# Side-chain substitutions in a minibinder against a PIN domain-containing protein

The target was a PIN domain-containing protein from Alphaproteobacteria, and the binder was a helical miniprotein of 87 residues.

Target sequence, possibly a single domain of the protein: MLLDTHAALWWWRDPPRLSAAATAAIAESADVAVSIVSALEIAIKWRTGKLAMLDDPVVNYPKLMAANGFASLAIAETHALAVALLPTDHRDPFDRLIAAQALAEGLIVVTRDPVFRNFGCKVLW

Starting binder sequence: SSAEANMTPEERQARWRRREQARLDFLKYEVERLKELLEEIERELAENAGDPERRAELERKREEALRALKHTQRFVRDLEAEIRARQ

The site combined helices and loops of the target. It offered nonpolar surface at Trp11, Pro15, Pro16, Leu54 and Leu64, accessible backbone from Ile26 to Ala30 and at Asn68, and charges at Arg13, Glu28 and Asp55. The binder met it mainly through helix 2, with further contacts from helices 1 and 3 and a loop.

None of these binders was made or assayed, and all structures and binding effects were computed. Each mutant was built from, and compared with, the best design so far, termed the reference. The starting design was the first reference.

## Arg86→Asn

Binder Arg86, at the end of helix 3, formed a salt bridge with target Glu28. With asparagine in its place, predicted affinity was lower than that of the reference. The mutant could not be placed reliably on the target, but a short, neutral amide would presumably lack both the reach and the charge to pair with the glutamate.

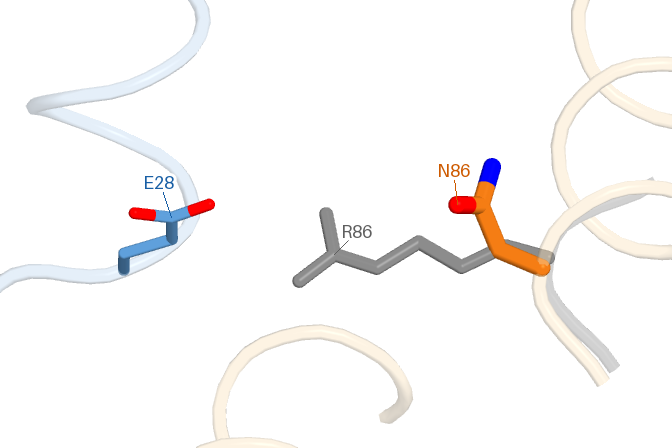
Arg86→Asn beside target Glu28, with the old side chain in gray, the new one in orange and the target's residues in blue. Only one of the repeated predictions is pictured each time, with dashes for its possible hydrogen bonds; the text counts only contacts that most of the models share.

## Tyr29→Phe

This mutation removed the hydroxyl from binder Tyr29, a helix 2 residue that only grazed target Asn60. In predicted binding, the reference held a large advantage. No dependable binding mode emerged, and the marginal starting contact did not explain so large an effect.

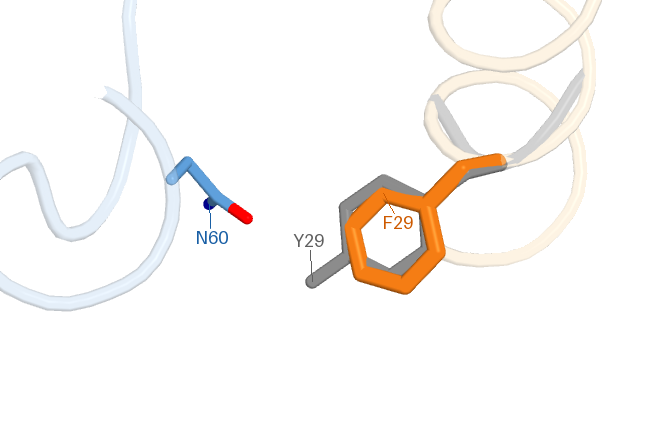
Tyr29→Phe, shown with target Asn60.

## Phe75→Lys

Binder Phe75, in helix 3, lay against target Asp14, Pro15 and Pro16. The lysine mutant looked like a large step backward in the predictions, and its position on the target was uncertain. Aromatic rings stack well against proline, and a flexible, charged chain was probably a poor substitute, even with an aspartate nearby.

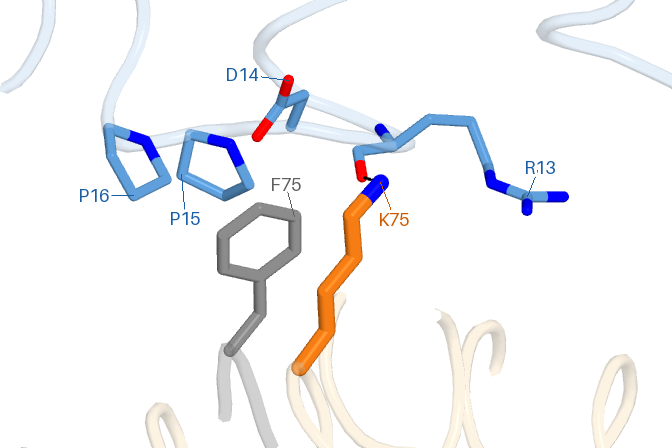
Phe75→Lys, shown with target Arg13, Asp14, Pro15 and Pro16.

## Met7→Phe

Binder Met7, in the loop after helix 1, rested on target Ala30. The phenylalanine mutant had lower computed affinity than the reference. Its contacts could not be assigned, although a rigid ring may have adapted less readily than methionine to this small patch.

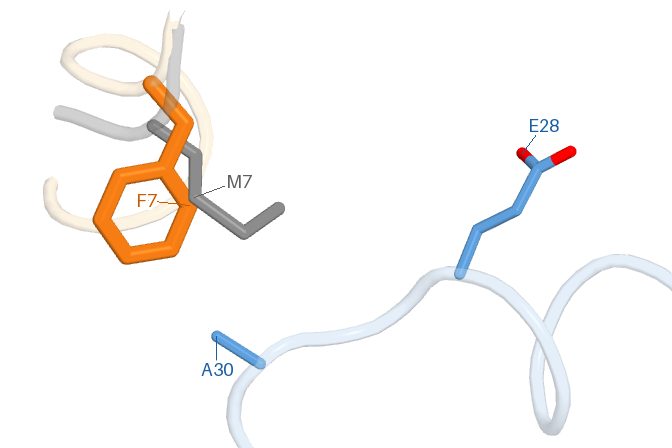
Met7→Phe, shown with target Glu28 and Ala30.

## Glu4→Tyr

In helix 1, binder Glu4 lay against target Ser29 and hydrogen-bonded to both that residue and the backbone of Ala30. Against the tyrosine mutant, the predicted advantage went to the reference. The new complex was poorly defined, possibly because a bulky phenol could not reproduce the hydrogen-bond geometry of a carboxylate.

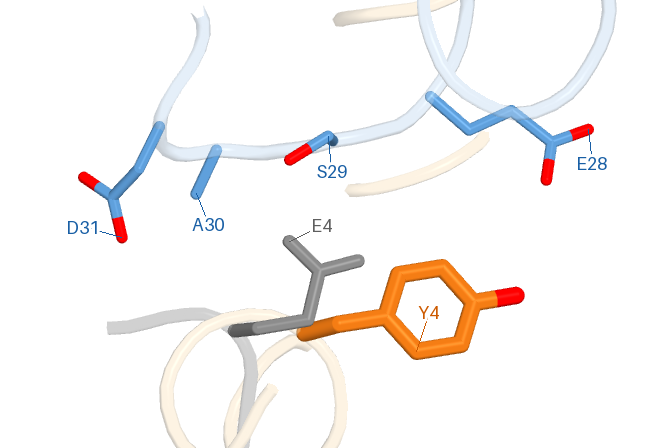
Glu4→Tyr, shown with target Glu28, Ser29, Ala30 and Asp31.

## Thr72→Ile

Binder Thr72, in helix 3, formed a hydrogen bond with target Arg13. The isoleucine mutant looked about even with the reference in modelled binding and was not carried forward. Ile72 packed against the same arginine, suggesting that nonpolar contact from another β-branched residue roughly compensated for the lost hydrogen bond.

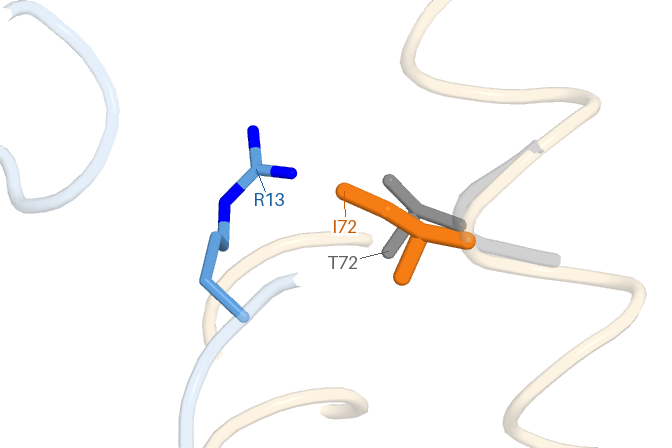
Thr72→Ile, shown with target Arg13.

## Arg15→Trp

Binder Arg15, in helix 2, ran alongside target Glu28 and Ala30. Predicted affinity was far lower with tryptophan, and no reliable pose was obtained. A broad, rigid indole probably could not follow this target loop as the slender arginine had, and the loss of positive charge near Glu28 may also have mattered.

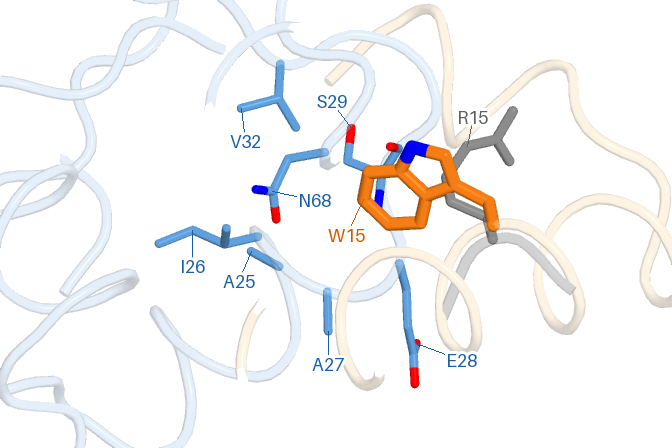
Arg15→Trp laid onto the reference pose, with target residues including Ala27, Glu28 and Ser29.

## Arg19→Val

From helix 2, binder Arg19 hydrogen-bonded to the backbone of target Ile26, Ser29 and Asn68 while packing against Ala27, Asn68 and Phe70. When valine replaced it, predicted binding favored the reference by a wide margin. The mutant had no well-defined placement. Valine is short and has no side-chain hydrogen-bond donor, so it most likely left this network unsatisfied.

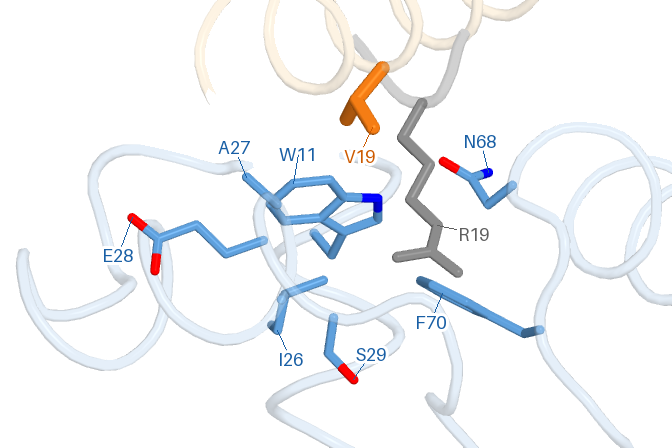
Arg19→Val, with target residues including Ile26, Ser29, Asn68 and Phe70.

## Arg23→Gln

Binder Arg23, one turn further along helix 2, packed against target Trp11 and Pro15. The glutamine mutant looked like a step backward in computed binding. Its interface remained uncertain, but a shorter, neutral side chain would plausibly cover less of these rings and forgo any attraction between a cation and the indole.

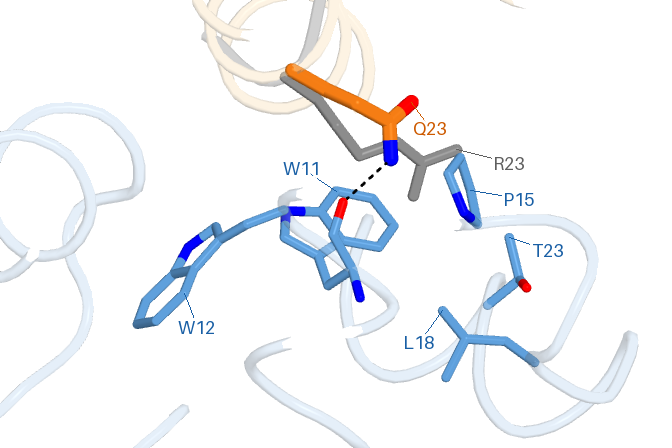
Arg23→Gln, with target residues including Trp11, Trp12 and Pro15.

## Arg19→Pro

Proline was substituted for binder Arg19, which bridged the target backbone at Ile26, Ser29 and Asn68. Predicted affinity fell far below that of the reference, with no trustworthy bound arrangement. As with valine, loss of the guanidinium group was the likely cause, and proline may additionally have distorted helix 2.

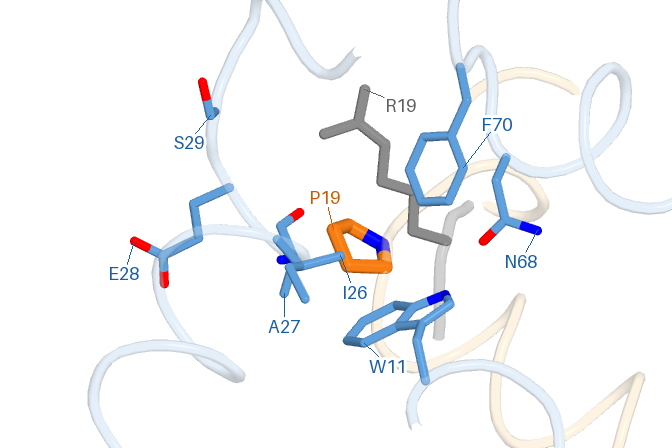
Arg19→Pro laid onto the reference pose, with target residues including Ile26, Ser29 and Asn68.

## Ala22→Tyr

The methyl group of binder Ala22, in helix 2, sat against target Ala67. Compared with the tyrosine mutant, the reference had a large predicted advantage. The mutant's orientation was unresolved. Contact between alanines implies closely approaching helices, which probably left no room for an aromatic ring.

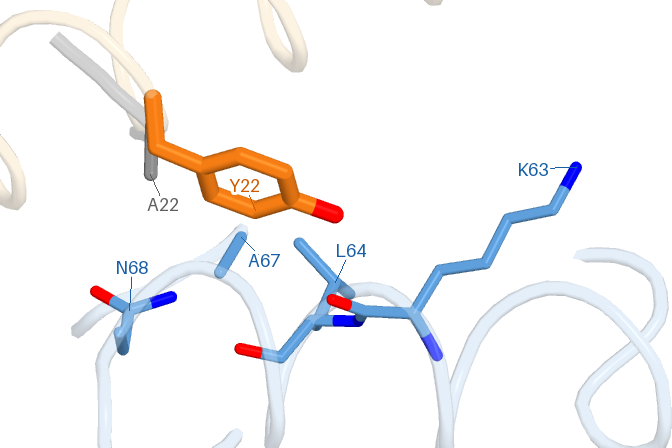
Ala22→Tyr laid onto the reference pose, with target Lys63, Leu64, Ala67 and Asn68.

## Glu20→Gln

Binder Glu20, in helix 2, made only glancing contact with target Trp11 and Ala27. The glutamine mutant looked like a large improvement in predicted binding and became the reference.

Gln20 touched the same residues just as lightly, so its contacts did not explain the gain. One possibility is that a neutral amide was easier than a carboxylate to withdraw from water beside this nonpolar surface.

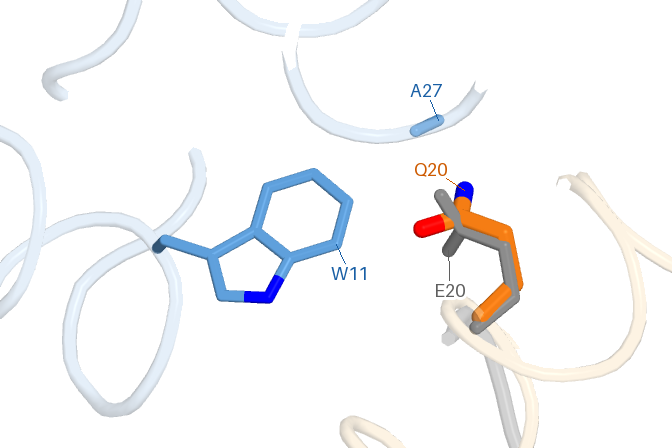
Glu20→Gln, shown with target Trp11 and Ala27.

## Phe26→Ser

In the reference carrying Gln20, binder Phe26 of helix 2 covered target Leu54, Asn60 and Leu64. The serine mutant had lower predicted affinity.

Ser26 formed a hydrogen bond with target Arg13 but gave up the ring's packing. Elsewhere, binder Arg33 lost its salt bridge to target Asp55, and binder Thr72 its hydrogen bond to target Arg13. A like-charge approach between Arg33 and that arginine also disappeared, but the uncovered leucines and lost polar contacts apparently outweighed this relief.

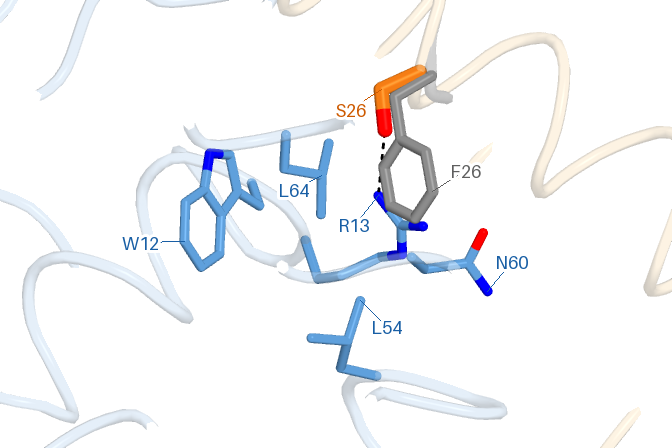
Phe26→Ser, with target residues including Arg13, Leu54, Asn60 and Leu64.

## Arg23→Val

Binder Arg23 now hydrogen-bonded to the backbone of target Trp11, besides lying against Trp11 and Pro15. With valine substituted, the computed comparison strongly favored the reference, and the complex could not be modelled with confidence. Together with the glutamine result, this suggested a need for arginine's length and charged tip, although the two mutations were made in different references.

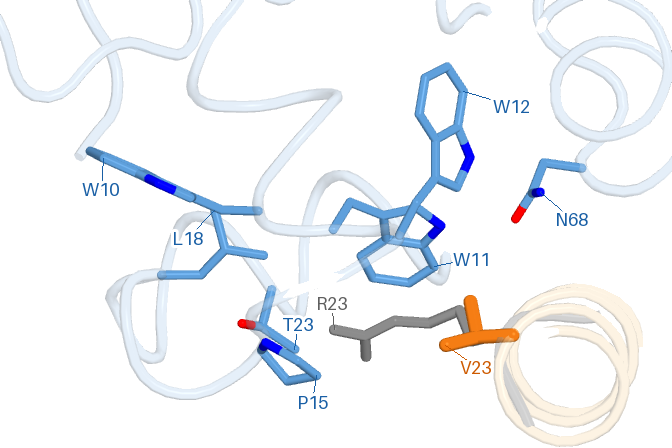
Arg23→Val laid onto the reference pose, with target residues including Trp11, Trp12 and Pro15.

## Arg19→Lys

This mutation placed another long, basic residue at binder position 19, where arginine engaged the backbone of target Ile26, Ser29 and Asn68. The lysine mutant looked like a major setback in predicted binding, and its pose was uncertain. Positive charge alone therefore seemed insufficient. Valine, proline and lysine all lack the planar guanidinium group, which can donate hydrogen bonds in several directions at once.

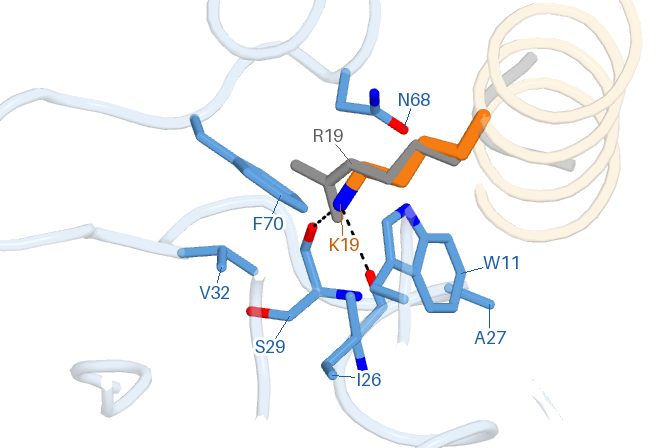
Arg19→Lys, with target residues including Ile26, Ser29, Asn68 and Phe70.

## Phe26→Tyr

A hydroxyl was added to binder Phe26, the ring lying on target Leu54, Asn60 and Leu64. Predicted affinity was higher than that of the reference, and the mutation was carried forward alongside Gln20.

Tyr26 preserved the packing and added a hydrogen bond to the backbone of target Asp55. Binder Arg18 also gained hydrogen bonds to the backbone of target Ala66 and Ala67, and binder Arg19 came against target Trp11. Given the serine result, a hydroxyl seemed useful here when carried on a ring that still covered the leucines, though the more distant changes may have contributed.

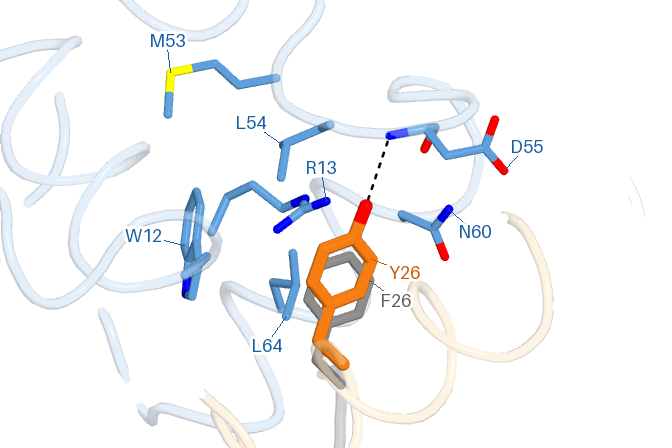
Phe26→Tyr, with target residues including Leu54, Asp55, Asn60 and Leu64.

## Ala81→Glu

Binder Ala81, in helix 3, had no persistent contact with the target. The glutamate mutant and the reference were roughly tied in predicted binding, and alanine was retained. Glu81 likewise found no steady partner on the target, consistent with a position outside the interface.

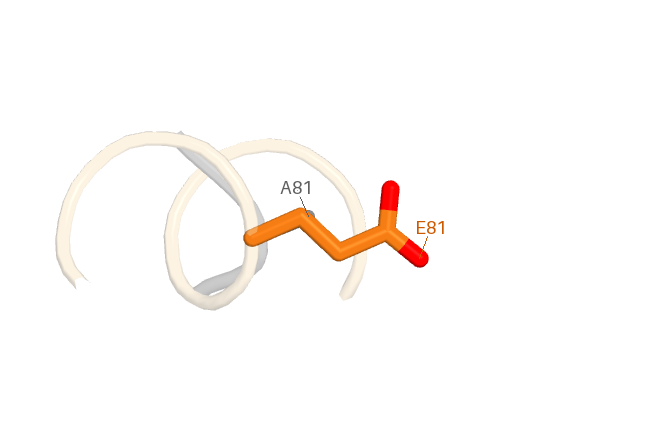
Ala81→Glu, with no target residue near enough to be drawn.

## Glu20→Gln + Phe26→Tyr

The best design overall carried Glu20→Gln + Phe26→Tyr. Its predicted binding was far better than that of the starting design, and its interface was modelled with confidence.

Final binder sequence: SSAEANMTPEERQARWRRRQQARLDYLKYEVERLKELLEEIERELAENAGDPERRAELERKREEALRALKHTQRFVRDLEAEIRARQ

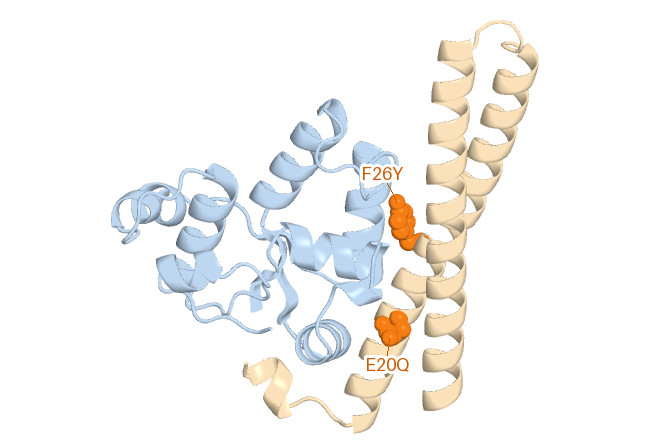
The final complex, with the target in pale blue, the binder in pale orange and the side chains of Glu20→Gln + Phe26→Tyr as orange spheres.

## What the predictions favored

Binder helix 2 carried most of the interface. The predictions favored arginine at position 19 to engage the target backbone, at 23 against target Trp11 and Pro15, and at 15 along the Glu28 loop. They preferred a small residue at binder position 22, neutral glutamine over glutamate at 20, and an aromatic ring at 26, best of all tyrosine among those tried. Tyrosine was also preferred at binder position 29, which hydrogen-bonded to target Asp55 in the final model, a possible clue to its sensitivity. Binder Glu30 and Arg33 formed salt bridges with target Arg13 and Asp55, respectively, but were never varied.

Around this core, the predictions favored binder Phe75 on the target prolines, Arg86 opposite target Glu28, and Glu4 and Met7 beside target Ala30. Binder positions 72 and 81 tolerated the substitutions examined. The changes to avoid, by the same predictions, were replacing the arginines at 15, 19, 23 or 86, introducing bulky rings at 4, 7 or 22, stripping the hydroxyl from 29, and removing the rings at 26 or 75.